Student: The target is a GTP-binding protein from Thermococci, with the sequence: MKRIKLGHHYYYVVTPDDLSTRKFRGKNIVLEGVVEDKPLVEFLPMELPSWRTTFKIHGFSVEFAGSPCVGKGDTVKVYGRFVGDGIIATAIETERAIFTTEE

The starting minibinder is: MRRRYIVKAARQVGPKTVLLRVEDEDGNTREALVAGISERDIDEILRHAANEEPIQLVVSLPDDQ

This is the structural model for those sequences.
């Protein structure tokens, strides 16, 4: 089973079919997909982090602390912890940039 | 309690201040003055507004309304 390193963490390279089982629940994964709908971008000026973006790939919700430049139809790689019906993302990789939660 | 507003328009009115026209949960339009935010955050808000990319303003408010 393939893992890749991003920053100080390793992520299992998975397909959508891999996530239909319980095997990867709670694990760091990377999933490639196309952004299904226009992302929901929230600005929370009284909180840290002050930005949160939510979208879906392969029917899985993705929550990212930040405001990455992503839109419907973009191909992305989502790095994060799989929580069953979604991914708590630590990074979003687009064709031009990698967005991380640490900023 | 968090309250969510759909941002309809945004205008910078000071070096760390943006004025937002928002729609509340009941559909009513109101203005929100957001102060003490970074230039990066202001630029991000204005970019989304210029691209007609709706964002939501989320604030934690005391229950005094």
């Amino acid at each position: 089973m393939k893992r890749i390193k991003l920053g100080h963490h390793y992520y299992y390279v998975v397909t959508p079919d891999d996530l239909s089982t319980r095997k990867f629940r709670g694990k760091n994964i990377v999933l490639e997909g196309v952004v299904e709908d226009k992302p929901l971008v929230e600005f929370l000026p009284m909180e840290l982090p002050s930005w949160r973006t939510t979208f879906k790939i392969h029917g899985f919700s993705v929550e990212f602390a930040g405001s990455p430049c992503v839109g419907k139809g973009d191909t992305v790689k989502v790095y994060g912890r799989f929580v069953g019906d979604g991914i708590i993302a630590t990074a979003i990789e687009t064709e031009r940039a990698i967005f991380t939660t640490e900023e | 309690m968090r309250r969510r507003y759909i941002v309809k328009a945004a205008r910078q009115v000071g070096p760390k201040t943006v004025l937002l026209r928002v729609e509340d949960e009941d559909g009513n339009t109101r203005e929100a003055l957001v102060a003490g935010i970074s230039e990066r955050d202001i630029d991000e808000i204005l970019r989304h507004a210029a691209n007609e990319e709706p964002i939501q303003l989320v604030v934690s408010l005391p229950d005094d309304q």

Tutor: All structures and binding outcomes here are computed predictions, not experimental measurements.

Student: The first trial is G36R/I37L, in a binder loop. G36 has no stable contact, and I37 rests on target F43. How does this variant bind?

Tutor: It is predicted to bind more weakly than the start, so both replacements are dropped. L37 still meets target F43 and R36 finds no lasting partner, so the contacts don't explain the loss.

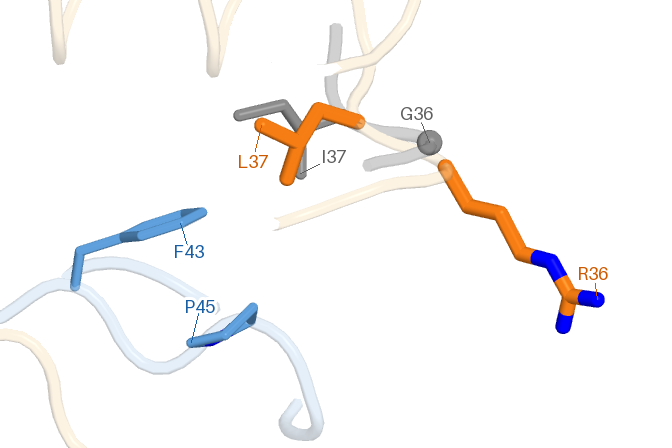
G36R/I37L near target F43 and P45, with old side chains gray, new ones orange and target residues blue. The close-ups each come from a single predicted structure, whose polar contacts are dashed; only those that persist from model to model count as bonds in the text.

Student: Does V18A/D41F leave binding unchanged? V18, in strand 2, has no regular target contact, while D41, in the helix, touches target F43 and hydrogen-bonds to target W51.

Tutor: No, predicted binding falls sharply, and the binder can't be placed reliably. Phenylalanine cannot make that hydrogen bond, and alanine might weaken the fold, but neither explanation is certain.

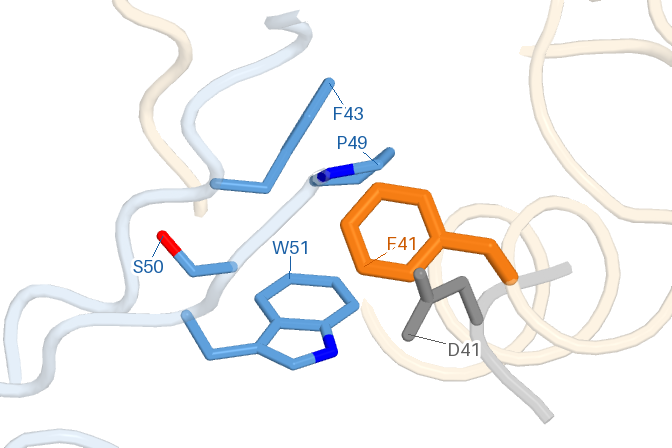
D41F beside target F43 and W51.

Student: What does D41E/V58F do to affinity? Besides lengthening D41, it changes V58 in strand 4, which touches target E42 and L44 and pairs with the target backbone at F43.

Tutor: It lowers predicted affinity greatly. Again there is no trustworthy arrangement to inspect, though the larger side chains may crowd the interface.

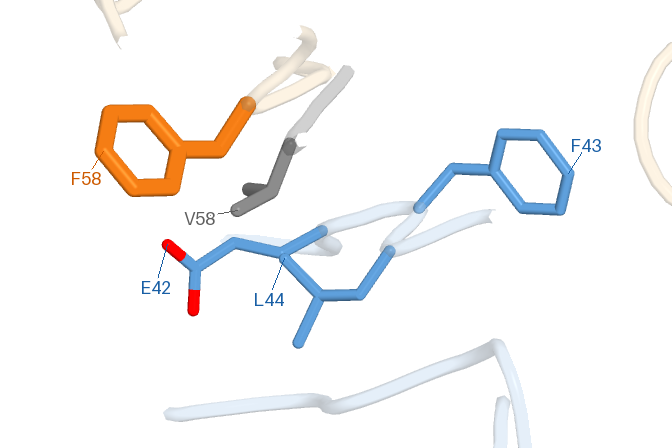
V58F with target E42, F43 and L44.

Student: How does I37L/P54R compare with the start? Both are loop positions, I37 against target F43 and P54 against target K38.

Tutor: It is predicted to bind far more tightly and becomes the best design so far. L37 stays on target F43. R54 touches target G71, makes a backbone hydrogen bond with target K72 and forms a salt bridge with target D74. The binder shifts, with I55 reaching target P39 and R2 bonding to the backbone of target P45. The new loop contacts plausibly help, though P54R isn't tested alone.

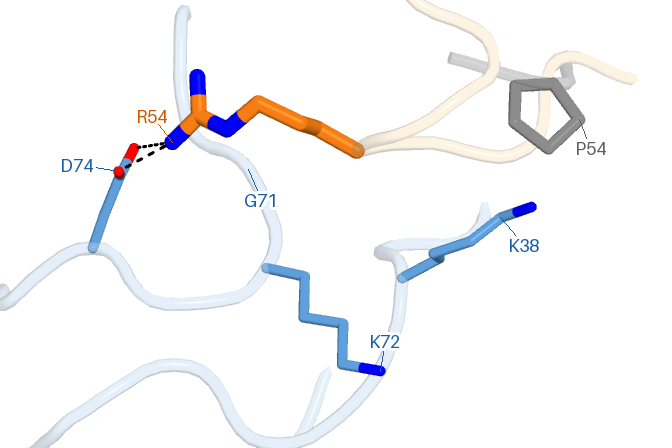
P54R with target K38, G71, K72 and D74, the old binder overlaid on the new pose.

Student: Building on that, does L33P/I55S leave binding unchanged? L33, in strand 3, has no persistent contact, while loop residue I55 lies against target P39 and V41.

Tutor: No, predicted binding goes down. S55 keeps target P39 but loses target V41. Serine probably covers this hydrophobic patch poorly, and proline may disturb the strand.

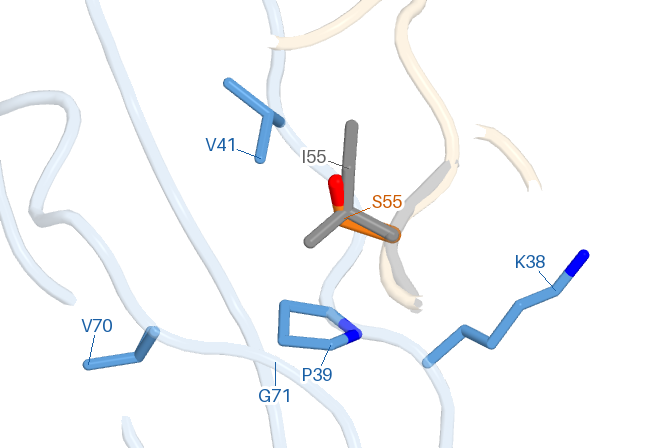
I55S near target P39 and V41.

Student: What does H48Y/E53M do to affinity? Helix residue H48 sits against target V41, W51 and S67, and loop residue E53 grazes target K38.

Tutor: It lowers the computed affinity. Y48 keeps those neighbours and adds hydrogen bonds to target S67 and the backbone of target C69, while M53 remains peripheral. Binder L57 loses target W51, so the larger ring may disrupt nearby packing.

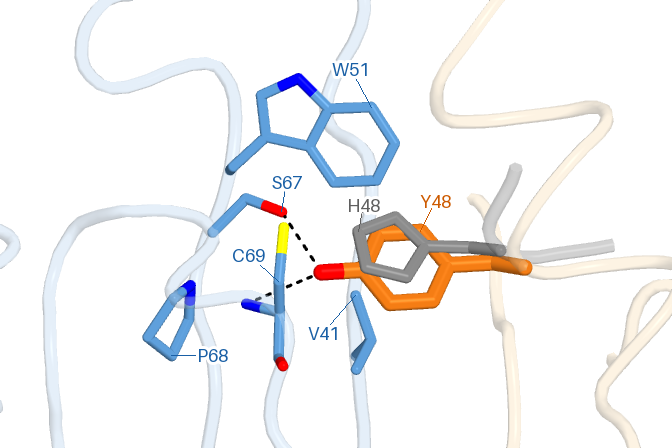
H48Y among target V41, W51, S67 and C69.

Student: How does E52D/I55Y/V58R bind? The backbone of loop residue E52 bonds to target K38, and I55 covers target P39 and V41. V58 now touches target L40 and E42 and pairs with the target backbone at V41 and F43.

Tutor: Far more weakly than the best design so far, the prediction says. The backbone bonds survive, but Y55 trades target P39 for V70, R58 leaves target E42, and binder R2 loses its salt bridge to target E47. The extra bulk may unseat the binder.

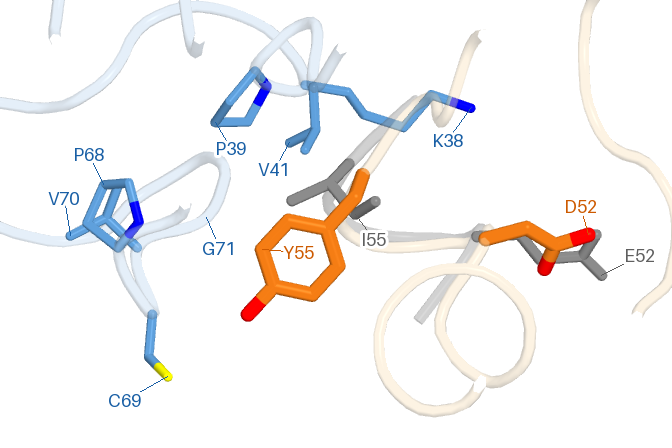
E52D/I55Y near target K38, P39, V41 and V70.

Student: Does L57Y/V58F leave binding unchanged? In strand 4, L57 touches target V41 and W51, and V58 touches target L40 and E42.

Tutor: No, modelled binding drops steeply. Both rings keep the old partners, while binder Q56 moves from target L40 to K38. Crowding is possible, but the contacts hardly explain so large a loss.

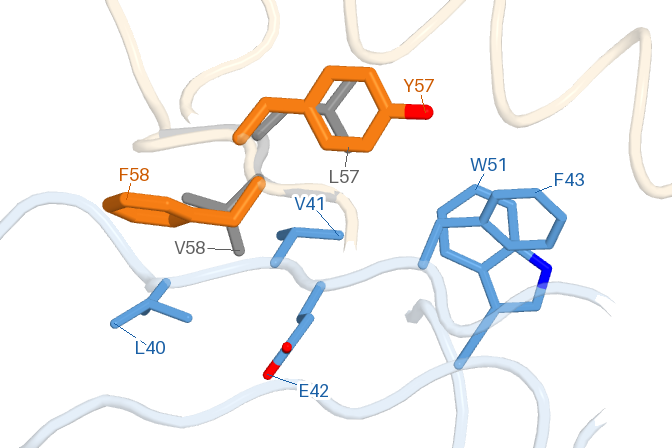
L57Y/V58F with target L40, V41, E42 and W51.

Student: What does R54N/I55T do to affinity? R54 holds target G71, K72 and D74, next to I55 on target P39 and V41.

Tutor: It cuts predicted affinity substantially. Both new residues only brush the target, and the salt bridge and backbone bond at binder position 54 disappear. The shorter polar side chains seem to loosen this loop.

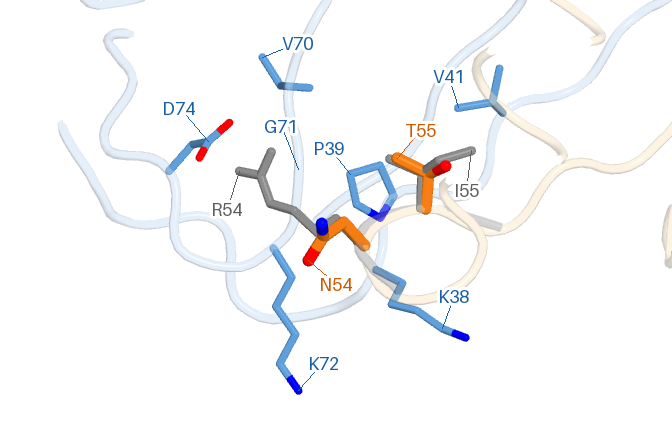
R54N/I55T near target P39, V41, K72 and D74.

Student: How does R2N/D41I bind? R2, in strand 1, pairs with target E47 and bonds to the backbone of target P45. D41 meets target F43 and W51.

Tutor: It is expected to bind more weakly. N2 scarcely reaches target E47, and I41 touches target F43 but cannot hydrogen-bond to target W51. Either loss of polar contact could be responsible.

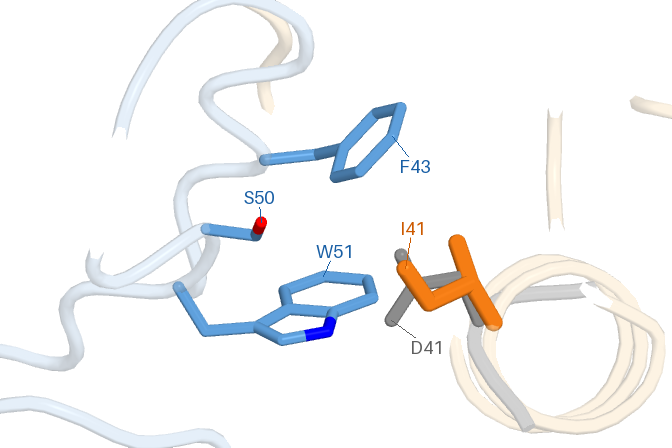
D41I beside target F43, S50 and W51.

Student: Does E44R/R47E/R54P leave binding unchanged? In the helix, E44 touches target W51 and bonds to target S67, and R47 skims target C69. R54 bridges to target D74.

Tutor: No, predicted binding falls a long way, and the binder shifts. R44 swaps its hydrogen bond for a salt bridge with target E102, binder E47 has no stable partner, and P54 only grazes target K38. The new bridge apparently cannot offset what the loop and helix lose.

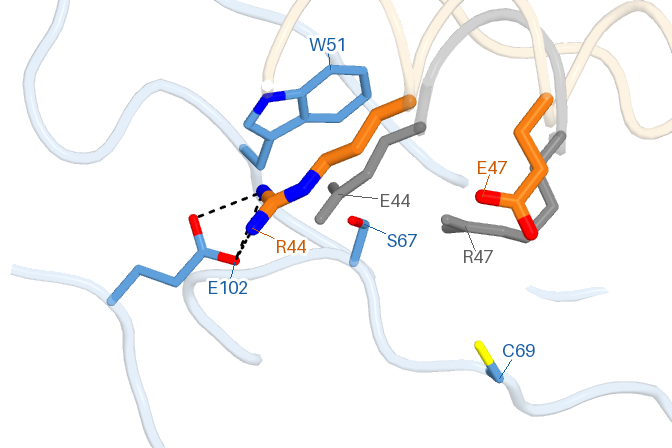
E44R/R47E with target W51, S67, C69 and E102.

Student: What does R4K/D41E/I55K do to affinity? R4, in strand 1, pairs with target E42 near the like-charged target R52. D41 bonds to target W51, and I55 covers target P39 and V41.

Tutor: It lowers predicted affinity greatly. K4 preserves arginine's contacts, but E41 loses the hydrogen bond and K55 loses target P39. Glutamate may be too long, and lysine a poor match for a nonpolar patch.

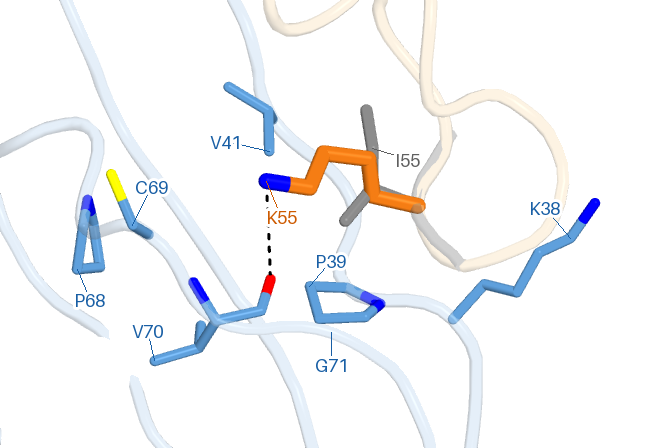
I55K near target P39, V41 and V70.

Student: How does D41W/I45Q bind? Both original helix residues contact target F43 and W51.

Tutor: Much more weakly, by prediction. W41 lies against target W51 and S67, Q45 merely brushes target V41, and binder E44 loses its contacts. Tryptophan may displace that neighbour, while glutamine probably suits the aromatic surface less than isoleucine does.

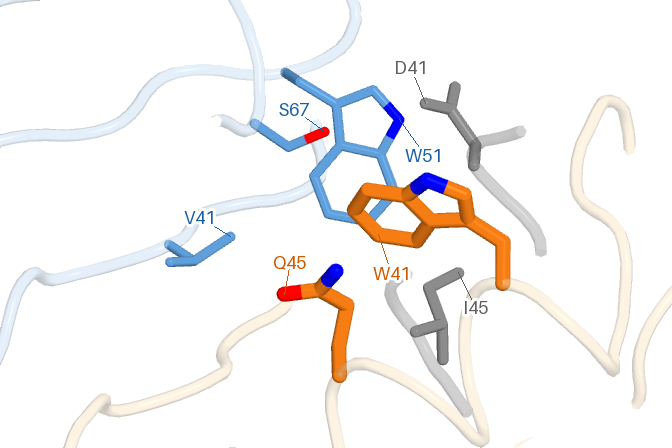
D41W/I45Q with target V41, W51 and S67, the old binder overlaid on the new pose.

Student: Does E44H/R54K/I55T leave binding unchanged? E44 contacts target W51 and S67, R54 bridges to target D74, and I55 rests on target P39 and V41.

Tutor: No, computed binding goes down. H44 and T55 keep those partners, and K54 bonds to target K72 without the salt bridge. Binder V34 loses target P45, and binder H48 loses target W51. Threonine's smaller nonpolar surface may contribute, but the effects can't be separated.

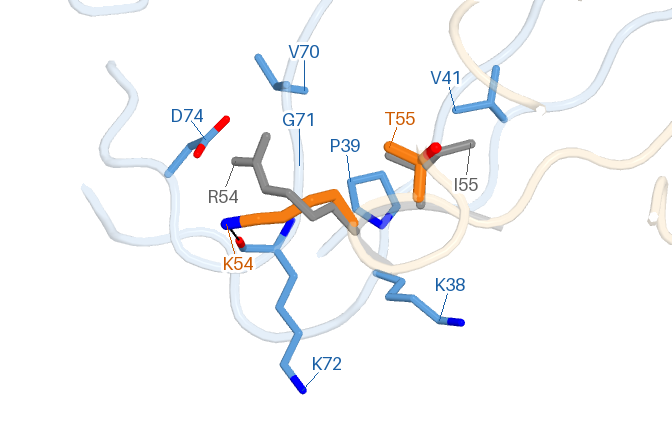
R54K/I55T near target P39, V41, K72 and D74.

Student: What does E44I/R47K/H48M do to affinity? Along the helix, E44 and H48 both meet target W51 and S67, H48 also meets target V41, and R47 skims target C69.

Tutor: Nothing meaningful; predicted affinity holds steady, and the replacements aren't kept. I44 retains target W51 without bonding to target S67, M48 touches target V41 and S67, and K47 has no lasting contact. Nonpolar packing seems an adequate substitute here.

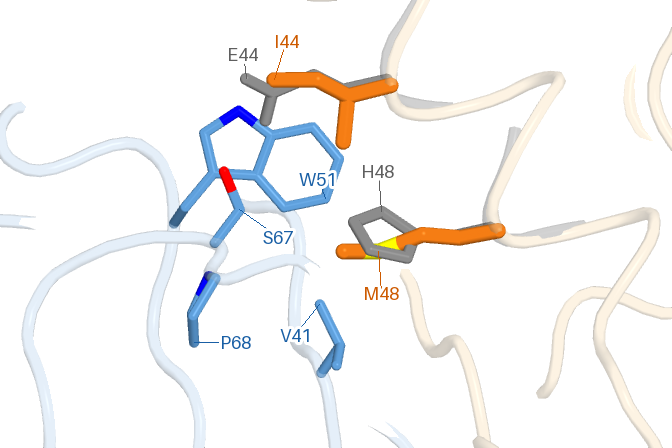
E44I/H48M beside target V41, W51 and S67.

Student: How does E44D/R54K/L57F bind? E44 meets target W51 and S67, R54 holds target G71, K72 and D74, and L57 touches target V41 and W51.

Tutor: It is predicted to bind more tightly and becomes the best design so far. D44 preserves its contacts, and K54 keeps only the backbone bond to target K72. F57 adds target F43, which binder D41 stops touching. The ring may fill this aromatic patch better, though no replacement can be credited alone.

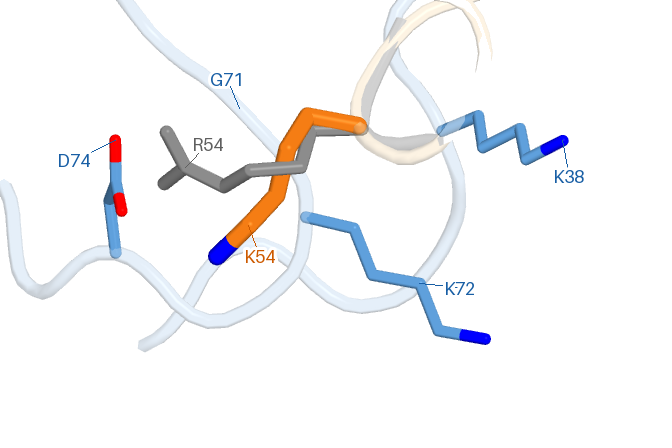
R54K with target G71, K72 and D74.

Student: From there, does R4I/D44I/I55Q leave binding unchanged? R4 pairs with target E42, D44 meets target W51 and S67, and I55 covers target P39 and V41.

Tutor: No, predicted binding drops heavily. I4 loses the salt bridge and I44 the hydrogen bond, while Q55 keeps its neighbours and bonds to the backbone of target V70. Binder R2 and V34 both lose target P45. Since I44 is tolerated in an earlier combination, the other replacements are likelier causes.

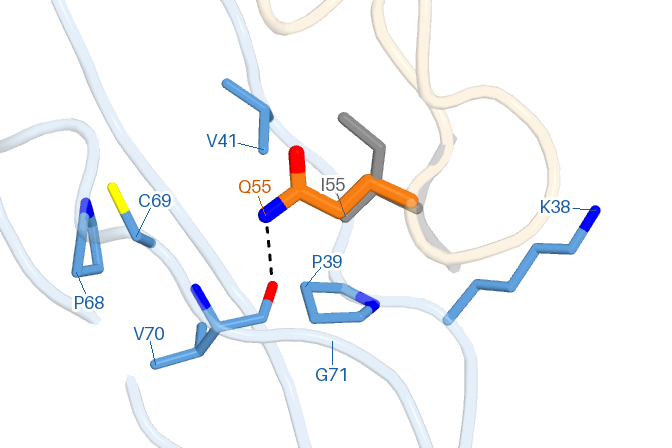
I55Q near target P39, V41 and V70.

Student: Which design is best overall?

Tutor: The one carrying I37L/E44D/P54K/L57F, predicted to bind far more tightly than the start: MRRRYIVKAARQVGPKTVLLRVEDEDGNTREALVAGLSERDIDDILRHAANEEKIQFVVSLPDDQ

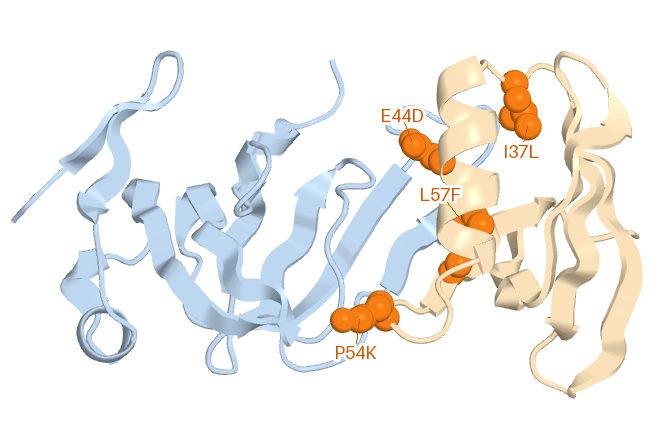
The final complex, with the target pale blue, the binder pale orange and side chains that differ from the start as orange spheres.

Student: What does this target want from a binder?

Tutor: The predictions favor backbone pairing of binder Q56, V58 and S60 with target P39, V41 and F43. Around it, they favor hydrophobic cover: L37, I45 and F57 over the patch formed by target F43 and W51, and I55 on target P39 and V41. Useful polar contacts appear to be R2 with target E47, R4 with target E42, and a short D41 with target W51. Arginine or lysine suits binder position 54, where the backbone bond to target K72 persists even without a salt bridge. Binder positions 44 and 48 look more tolerant.

The predictions disfavor bulky residues at binder position 58, polar or oversized ones at 55, and replacing D41. Every such variant fares worse, though always alongside other replacements, so these preferences remain inferences.